# Antibody mutations against an Acidobacteriota carrier domain-containing protein

An exposed isoleucine sits in the middle of this site, on a helix whose hydrophobic face is bordered by acidic side chains. The target is a carrier domain-containing protein from an Acidobacteriota bacterium, and the binder is an antibody Fv. All structures and outcomes here are computed, not measured.

Target sequence: MSSIEMVEDIKRLIIELKPEVAGKVNDEARLQSEIGLTSVEIIDLVIAAEDEFEIEIPDDDTGELMDATVLDLALRVKSLISV

Starting design: VH: QVQLVQSGAEVKKPGSSVKVSCKASGGSLRKEFLSWVRQAPGQGLEWMGWIVRFFKKENYAQKFQGRVIITADESSNTAYMELNSLKSEDTAVYYCAKMTKGRYIRGSPESYEPPDIWGQGTMVTVSS VL: DIVLTQTPLSLPVSLGDQASISCRSSQSLLYSNGNTLLHWYLQKPGQSPKLLIYKVSNRESGVPDRFSGSGSGTDFTLKISRVEAEDLGVYFCSQANPDVEVTFGAGTKLELK

The two are predicted to dock like this:
């Protein structure tokens, strides 16, 4: 799975979670400060991504995921999918 | 179902600190918002703050900013609330409470649920 | 900061009475996703608070249908159609904004005359 494909999947999950932010969702947008996801919604996004891609995001550097960009999250998720 | 069990009652002197524990069983606190709420005798409920361990993130009510420290330990599935520089006005029952995380249910992704699982409470008495 | 004002602070009743408790918010609790994040708790003596009603009108599992919540925007009401002994205690309204900041009303003590 390419980085481009993963980014589009993360965007889809965000829009499914909160359709009203669709116009704010782009690769470089920050989840909380720019897209406007709440802390609860970002936890839900993480859970949705873990379920969709059958991964578990480890605790390392997770504090930065709260206001990561869409691209940052996508790259983190992609890094956890084997081969 | 998750259960929250808190540490026992404490008697403290003014100027000291207290650290109350809240251990979860039947589920992990890792991605849960765990709040601390206190209640002085005969009075209402006062939110102190929350922690979510996954993001290493805390949020404190303005009244308690600088005096309260909320932490969590994943290895023991336990959260802690420490209140410093105790005064007689801090005499209260201290509760931990978790939101049922916005359970991701397909077709209903909303996660704005109130604290619904509460610990039994810990009485902290501050007396000279 | 959101302030929740409950009235009355004490509500003496006889068993079988209707009871009505008001909660007024200093600002709207309707958020952009369409949710109104106003909740009701009952606390019996010596116990932790117990969730009764969430998001204005939804009864938590196991809560009898004699409890109902209503309201919108800033004005909310909890009604008990026929008070039973097990309903006695202190009722709190509460809000939990989308970033999980929580506020409680001062409480309404439902007690026998």
């Amino acid at each position: 799975m390419s980085s481009i494909e993963m980014v589009e999947d993360i965007k889809r999950l965000i829009i499914e979670l909160k359709p009203e932010v669709a116009g704010k969702v782009n690769d470089e947008a920050r989840l909380q400060s720019e897209i406007g996801l709440t802390s609860v919604e970002i936890i839900d996004l993480v859970i949705a991504a873990e379920d969709e891609f059958e991964i578990e995001i480890p605790d390392d550097d997770t504090g930065e995921l709260m206001d990561a960009t869409v691209l940052d999250l996508a790259l983190r998720v992609k890094s956890l999918i084997s081969v | 179902q998750v259960q929250l069990v808190q540490s026992g009652a404490e008697v403290k002197k003014p100027g000291s600190s207290v650290k109350v524990s809240c251990k979860a069983s039947g589920g992990s606190l890792r991605k849960e918002f765990l709040s601390w709420v206190r209640q002085a005798p005969g009075q209402g409920l006062e939110w102190m703050g929350w922690i979510v361990r996954f993001f290493k993130k805390e949020n404190y009510a303005q009244k308690f900013q600088g005096r309260v420290i909320i932490t969590a330990d994943e290895s023991s599935n336990t959260a802690y609330m420490e209140l410093n520089s105790l005064k007689s006005e801090d005499t209260a029952v201290y509760y931990c409470a978790k939101m049922t995380k916005g359970r991701y249910i397909r077709g209903s992704p909303e996660s704005y649920e109130p604290p619904d699982i509460w610990g039994q409470g810990t009485m902290v008495t501050v007396s000279s | 900061d959101i302030v929740l004002t409950q009235t009355p602070l004490s509500l003496p009743v006889s068993l079988g009475d209707q009871a009505s408790i008001s909660c007024r918010s200093s600002q709207s609790l309707l958020y952009s996703n369409g949710n109104t994040l106003l909740h009701w708790y009952l606390q019996k003596p010596g116990q932790s608070p117990k969730l009764l009603i969430y998001k204005v009108s939804n009864r938590e599992s196991g809560v009898p249908d004699r409890f109902s919540g209503s309201g919108s925007g800033t004005d909310f009401t909890l009604k008990i159609s026929r008070v039973e002994a097990e309903d006695l205690g202190v009722y709190f309204c509460s809000q939990a904004n989308p970033d999980v900041e929580v506020t409680f009303g001062a409480g309404t003590k439902l007690e026998l005359k």

Numbering runs sequentially along each chain and follows no antibody scheme. At the start, heavy Phe33, Val52 and Phe55 surround that isoleucine, target Ile43, while basic residues of CDR-H1 and CDR-H2 meet the acidic border. Each variant is built on and compared with the template, the best design so far.

## Heavy arginine 30 to alanine

Heavy Arg30, in CDR-H1, forms salt bridges with target Glu56 and Asp59 and a hydrogen bond to the backbone of target Ile57. With alanine here, the binder is predicted to hold the target about as tightly as the template, which is kept. Ala30 only grazes target Asp59. Exposed charge pairs may gain little over their interactions with water, which would explain why losing them matters so little.

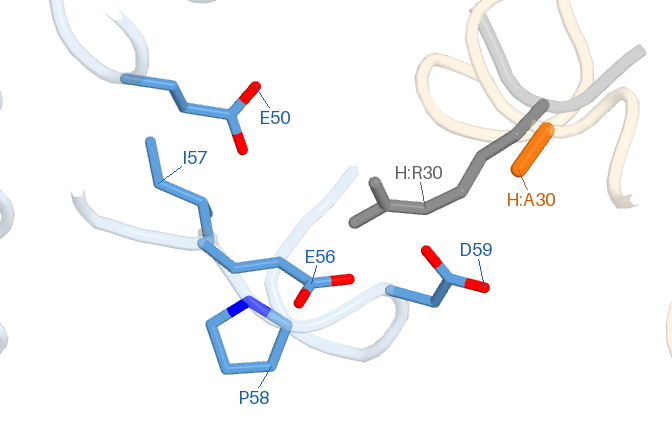
Heavy arginine 30 to alanine, with the old side chain in gray, the new one in orange and target residues, including Glu56, Ile57 and Asp59, in blue. The close-ups each come from a single predicted structure, whose polar contacts are dashed; a bond that most other predictions lack is treated as absent in the text.

## Heavy lysine 31 to arginine and heavy tyrosine 112 to aspartate

Heavy Lys31, in CDR-H1, lies against target Ile47 and pairs with target Glu50, while heavy Tyr112, in CDR-H3, has no stable contact. Versus the template, this variant is predicted to bind far worse, and it is dropped. It cannot be placed reliably on the target. Arginine's broader head may fit poorly, or the acidic target may repel the aspartate, but the effects cannot be separated.

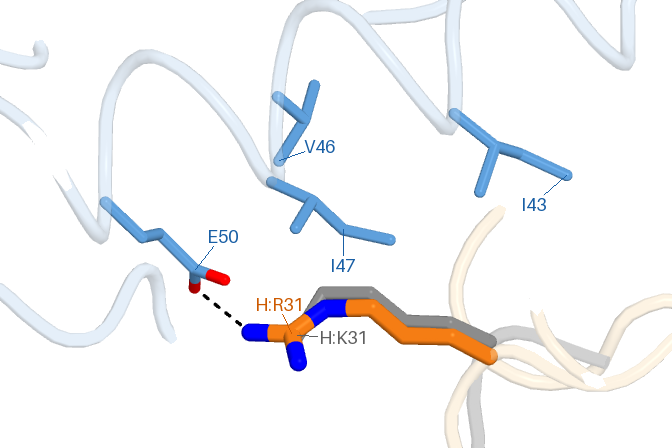
Heavy lysine 31 to arginine, with target Ile43, Val46, Ile47 and Glu50.

## Heavy tyrosine 112 to asparagine

Heavy Tyr112, still without a steady partner, now changes alone. If asparagine is introduced, binding is expected to stay about the same, so the template stands. Asn112 makes no lasting contact either. The ring seems dispensable, which suggests that the previous loss comes from the arginine, the aspartate or both.

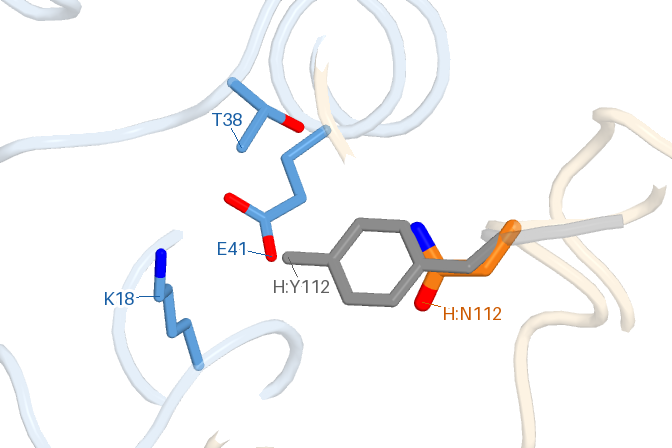
Heavy tyrosine 112 to asparagine, with target Lys18, Thr38 and Glu41.

## Heavy phenylalanine 54 to leucine

Heavy Phe54, in CDR-H2, rests on target Val46, Ile57 and Thr62, and its backbone hydrogen-bonds to that threonine. The predicted consequence of leucine is stronger binding, and this variant becomes the template.

Leu54 keeps the hydrogen bond and sits against target Glu50 and Thr62. Nearby, heavy Lys31 gains a salt bridge with target Asp51, heavy Phe55 reaches target Thr62, and heavy Lys57 meets target Ile43. A smaller hydrophobic side chain probably lets the surrounding loops settle more comfortably.

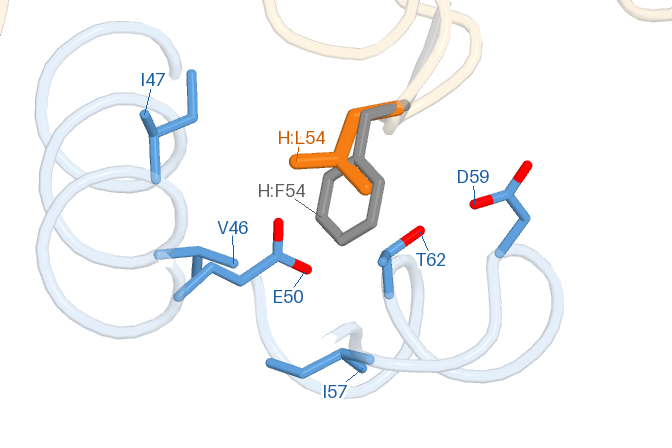
Heavy phenylalanine 54 to leucine, with the old binder laid onto the new pose beside target Val46, Glu50, Ile57 and Thr62.

## Heavy phenylalanine 55 to isoleucine and light aspartate 99 to histidine

Heavy Phe55, in CDR-H2, covers target Ile43, Val46, Thr62 and Met66. Light Asp99, in CDR-L3, hydrogen-bonds to target Thr38. With both mutations, the binder is predicted to hold the target more loosely, and neither is kept.

Ile55 trades target Val46 for Leu65, and His99 touches target Thr38 without the hydrogen bond. Heavy Leu54 loses its packing against target Thr62 and picks up Val46, while heavy Arg30 and Lys56 gain polar contacts. Those gains apparently fail to offset the loss of the ring, the light-chain hydrogen bond or both.

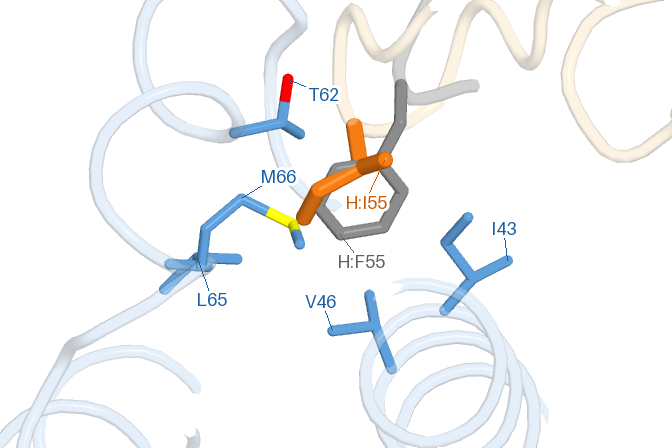
Heavy phenylalanine 55 to isoleucine, with target Ile43, Val46, Thr62, Leu65 and Met66.

## Heavy phenylalanine 55 to isoleucine alone

Here the ring over target Ile43, Val46, Thr62 and Met66 is replaced while light Asp99 stays. Versus the template, modelled binding is far worse, and the mutation is dropped. No dependable bound structure emerges. A shorter, branched side chain probably cannot cover this patch as a flat ring does. The contacts do not explain why the loss is milder alongside light His99.

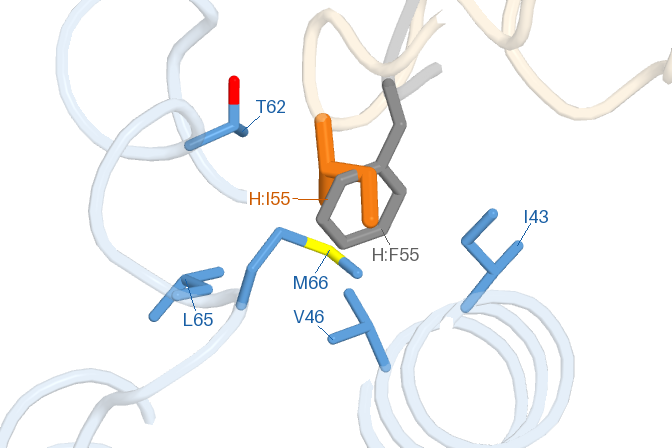
Heavy phenylalanine 55 to isoleucine, beside target Ile43, Val46, Thr62, Leu65 and Met66.

## Heavy arginine 30 to histidine and heavy tryptophan 50 to tyrosine

In this template, heavy Arg30 pairs with target Glu50 and Asp59, touches Glu56 and bonds to the Ile57 backbone. Heavy Trp50, in CDR-H2, leans on target Val40. If both mutations are introduced, binding is expected to weaken sharply, so the template is unchanged. The variant's placement is uncertain. Since alanine is tolerated at heavy position 30 in the starting design, suspicion falls on losing the large tryptophan ring, though no variant isolates it.

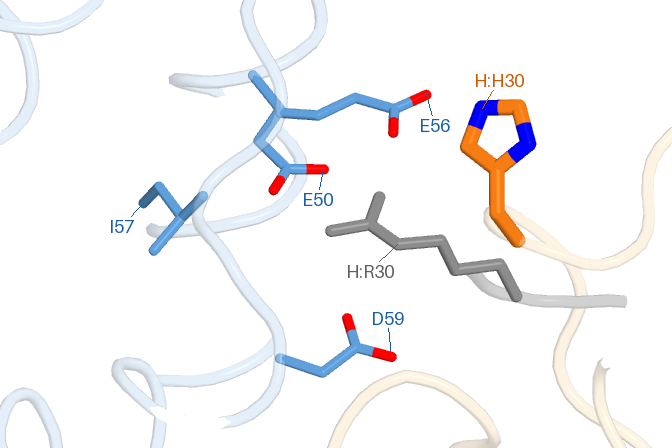
Heavy arginine 30 to histidine, laid onto the earlier design's pose with target Glu50, Glu56, Ile57 and Asp59.

## Heavy phenylalanine 55 to arginine

This mutation exchanges the ring contacting target Ile43, Val46, Thr62 and Met66 for a long, positive side chain. The computed consequence is greatly weakened binding, and Phe55 stays. There is no trustworthy pose to inspect. Although the target is acidic overall, this patch is mostly nonpolar, and burying a charge on it is likely costly.

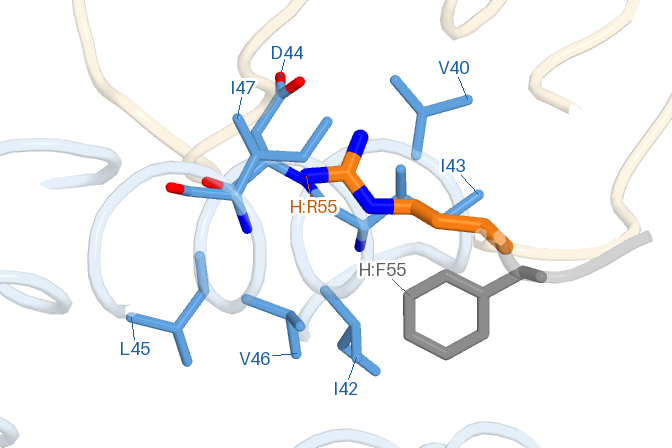
Heavy phenylalanine 55 to arginine, laid onto the earlier design's pose with target residues including Ile42, Ile43, Asp44 and Val46.

## Heavy leucine 54 to methionine

Heavy Leu54 touches target Glu50 and Thr62, with a backbone hydrogen bond to the latter. With methionine, the binder is predicted to hold the target more tightly, making this the new template.

Met54 retains the hydrogen bond and now lies against target Ile47. Heavy Arg30 regains its salt bridge with target Glu56, and heavy Tyr104 reaches target Glu52. The flexible, unbranched chain seems to find a hydrophobic partner that neither phenylalanine nor leucine engages.

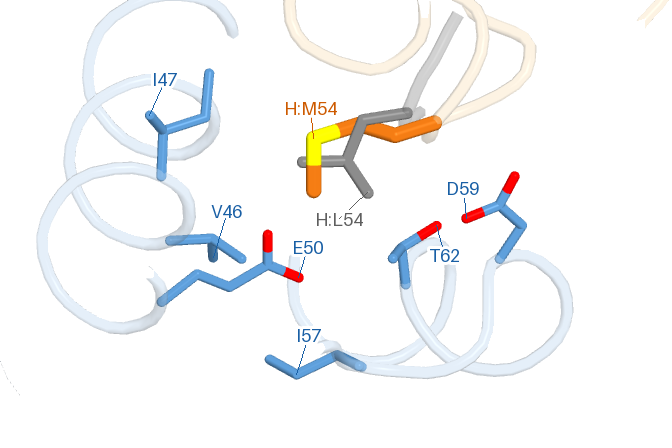
Heavy leucine 54 to methionine, with target Val46, Ile47, Glu50 and Thr62.

## Heavy phenylalanine 33 to methionine

Heavy Phe33, in CDR-H1, sits on target Val40 and Ile43. Versus the template, the methionine variant is predicted to bind about equally well, and it is not adopted. Met33 merely brushes target Val40, and heavy Lys31 loses its packing against target Glu50. Heavy Arg103 gains a salt bridge with target Asp51, which may compensate.

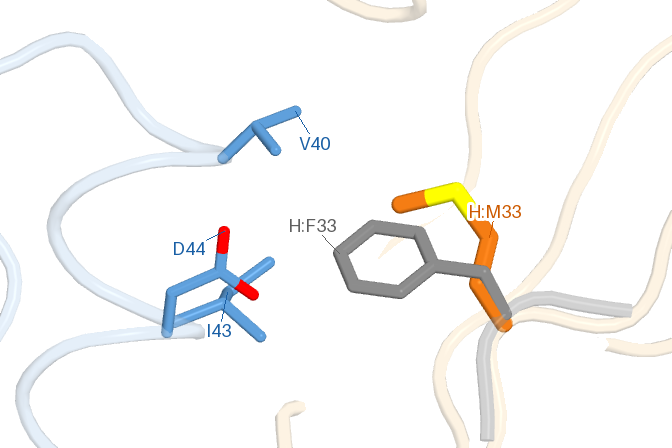
Heavy phenylalanine 33 to methionine, with target Val40, Ile43 and Asp44.

## Heavy lysine 31 to threonine and heavy tyrosine 112 to proline

Heavy Lys31 now runs along target Ile47 and forms salt bridges with target Glu50 and Asp51, while heavy Tyr112 touches target Val40. If these mutations are introduced, binding is expected to weaken, so neither is carried forward.

The binder shifts on the target. Thr31 contacts target Ile43 and Ile47 without salt bridges, and Pro112 still meets target Val40. Some contacts appear, including heavy Arg53 with target Asp59, but heavy Trp50, Met54 and Tyr104 leave target Val40, Ile47 and Leu13, respectively. Both variants lacking Lys31 fare worse, hinting that its slender shape and charge matter. Both also alter heavy position 112, however, where proline could reshape the loop.

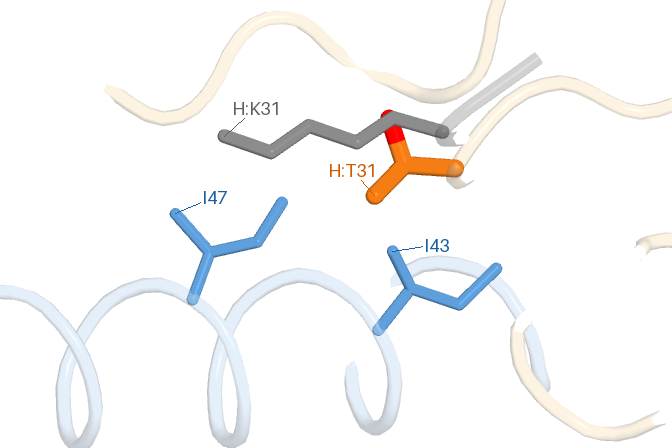
Heavy lysine 31 to threonine, with the old binder laid onto the new pose beside target Ile43 and Ile47.

## Heavy lysine 101 to leucine and light aspartate 99 to proline

Heavy Lys101, in CDR-H3, pairs with target Asp44 and touches target Ile47. Light Asp99 hydrogen-bonds to target Thr38 and contacts target Val40. The predicted consequence of the pair is much weaker binding, and the template is retained. The complex has no reliable arrangement. Leucine cannot form the salt bridge, and proline removes a hydrogen-bonding side chain while constraining CDR-L3, so either could be responsible.

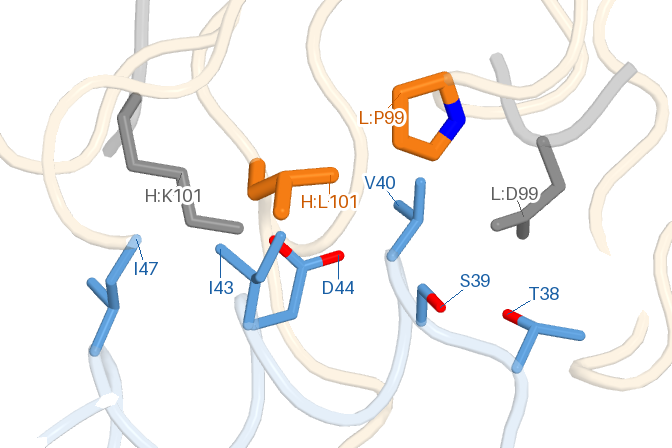
Light aspartate 99 to proline and heavy lysine 101 to leucine, laid onto the earlier design's pose with target Thr38, Val40, Asp44 and Ile47.

## Heavy methionine 54 to glycine and heavy arginine 103 to tyrosine

Heavy Met54 contacts target Ile47 and bonds through its backbone to target Thr62. Heavy Arg103, in CDR-H3, lies against target Asp51 and hydrogen-bonds to its backbone. With these mutations, the binder is predicted to hold the target far more loosely, and both are discarded. Its position on the target is unresolved. Glycine removes the hydrophobic side chain and may loosen CDR-H2, while tyrosine removes a positive charge beside an acid. Their shares of the loss are unknown.

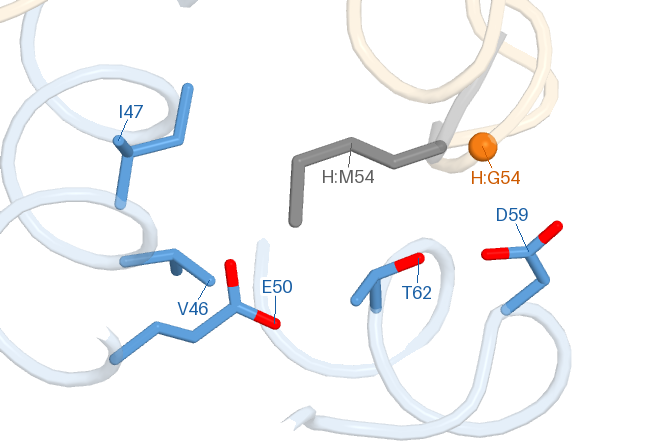
Heavy methionine 54 to glycine, with target Val46, Ile47, Glu50 and Thr62.

## Light serine 32 to threonine and light aspartate 99 to glutamate

Light Ser32, in CDR-L1, hydrogen-bonds to target Glu20, and light Asp99 engages target Thr38 and Val40. Versus the template, this variant is modelled to bind about as well, and the template stays. Thr32 scarcely reaches target Glu20. Glu99 preserves the aspartate's contacts but brings its charge near target Glu41. Both mutations are conservative, and their effects may be small or may cancel.

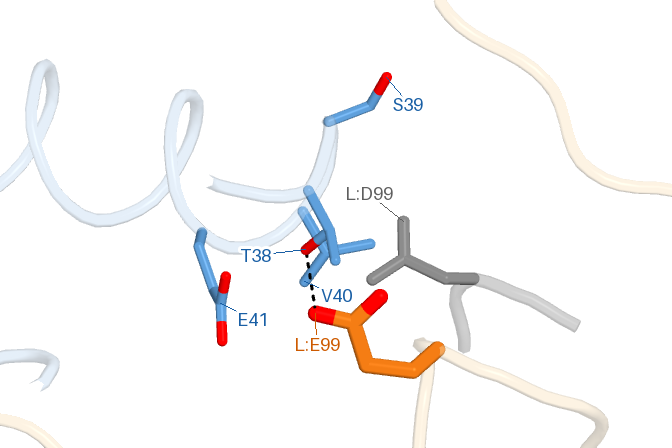
Light aspartate 99 to glutamate, with target Thr38, Ser39, Val40 and Glu41.

## Light tyrosine 31 to histidine and light proline 98 to glutamate

Light Tyr31, in CDR-L1, has no persistent target contact, and light Pro98, in CDR-L3, rests on target Val40. If both mutations are introduced, binding is expected to improve, and the variant becomes the template.

The contacts do not explain this gain. His31 has no steady partner, Glu98 sits near the like charge of target Glu41, and heavy Tyr104 loses contacts with target Leu13, Glu16 and Glu52. Neither mutation can be credited alone.

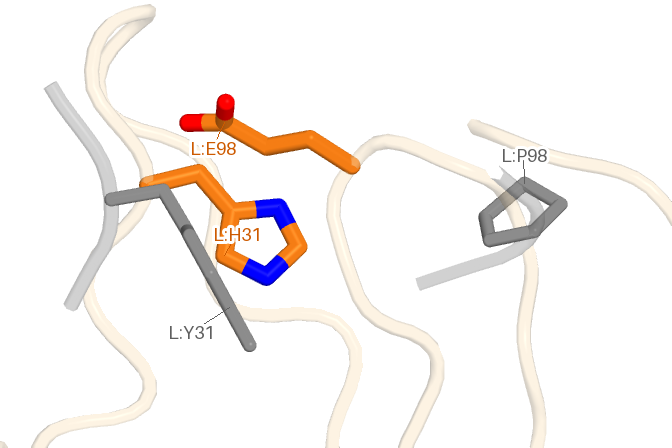
Light proline 98 to glutamate and light tyrosine 31 to histidine, with the old binder laid onto the new pose and no target residue close enough to draw.

## Heavy lysine 57 to methionine and light glutamate 60 to alanine

Heavy Lys57, in CDR-H2, touches target Ile43, while light Glu60, in CDR-L2, makes no stable contact. The predicted consequence of the pair is strengthened binding, and both mutations are kept.

Met57 spreads across target Ser39, Ile43 and Met66, and Ala60 remains without a partner. An uncharged chain plausibly suits this largely hydrophobic surface better than lysine. Removing a negative charge could also ease long-range repulsion from the target, so the credit stays with the pair.

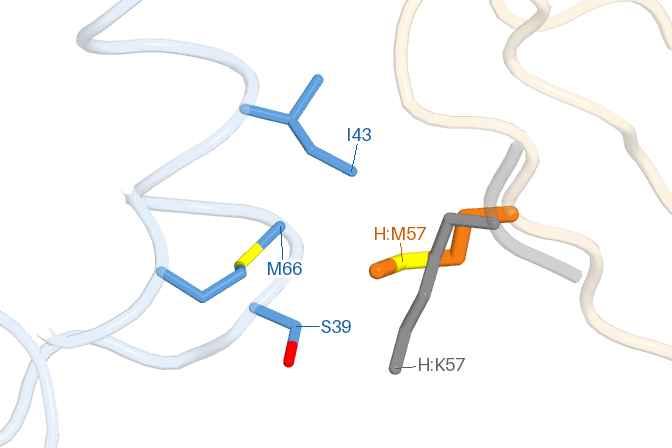
Heavy lysine 57 to methionine, with target Ser39, Ile43 and Met66.

## The final design

This last variant is the best overall, with a confidently modelled interface and far better predicted binding than the start. It carries heavy Met54 and Met57 and light His31, Ala60 and Glu98.

Final sequence: VH: QVQLVQSGAEVKKPGSSVKVSCKASGGSLRKEFLSWVRQAPGQGLEWMGWIVRMFKMENYAQKFQGRVIITADESSNTAYMELNSLKSEDTAVYYCAKMTKGRYIRGSPESYEPPDIWGQGTMVTVSS VL: DIVLTQTPLSLPVSLGDQASISCRSSQSLLHSNGNTLLHWYLQKPGQSPKLLIYKVSNRASGVPDRFSGSGSGTDFTLKISRVEAEDLGVYFCSQANEDVEVTFGAGTKLELK

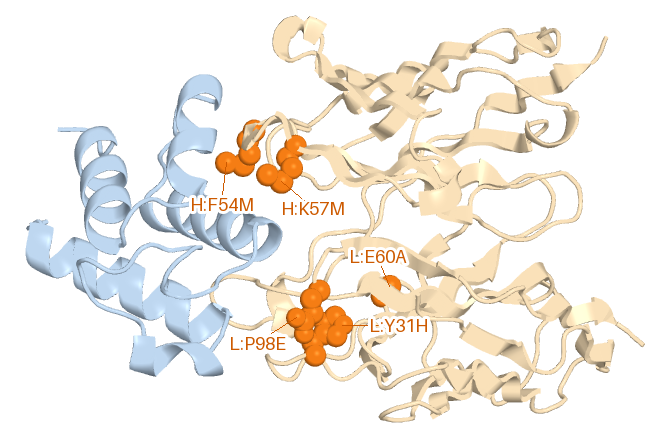
The whole final complex, with the target in pale blue, the binder in pale orange and side chains that differ from the start as orange spheres.

## What this target wants from a binder

The predictions favor a hydrophobic CDR-H2 over target Ile43, Val46, Ile47 and Met66. The firmest evidence, from single mutations, supports phenylalanine at heavy 55 and a flexible nonpolar chain at heavy 54, where methionine improves on leucine and leucine on phenylalanine. Methionine at heavy 57, tryptophan at heavy 50 and the retained light-chain mutations are supported only by paired mutations.

Around that core, the favored design sets positive side chains against acids: heavy Lys31 with target Glu50 and Asp51, heavy Lys101 with target Asp44, and heavy Arg103 with target Glu41. Variants replacing them lose predicted binding, though always alongside another mutation. Heavy positions 30, 33 and 112 appear more forgiving, accepting alanine, methionine and asparagine, respectively.

The predictions argue most clearly against isoleucine or arginine at heavy 55. Less certainly, they also disfavor glycine at heavy 54 and proline at heavy 112 or light 99.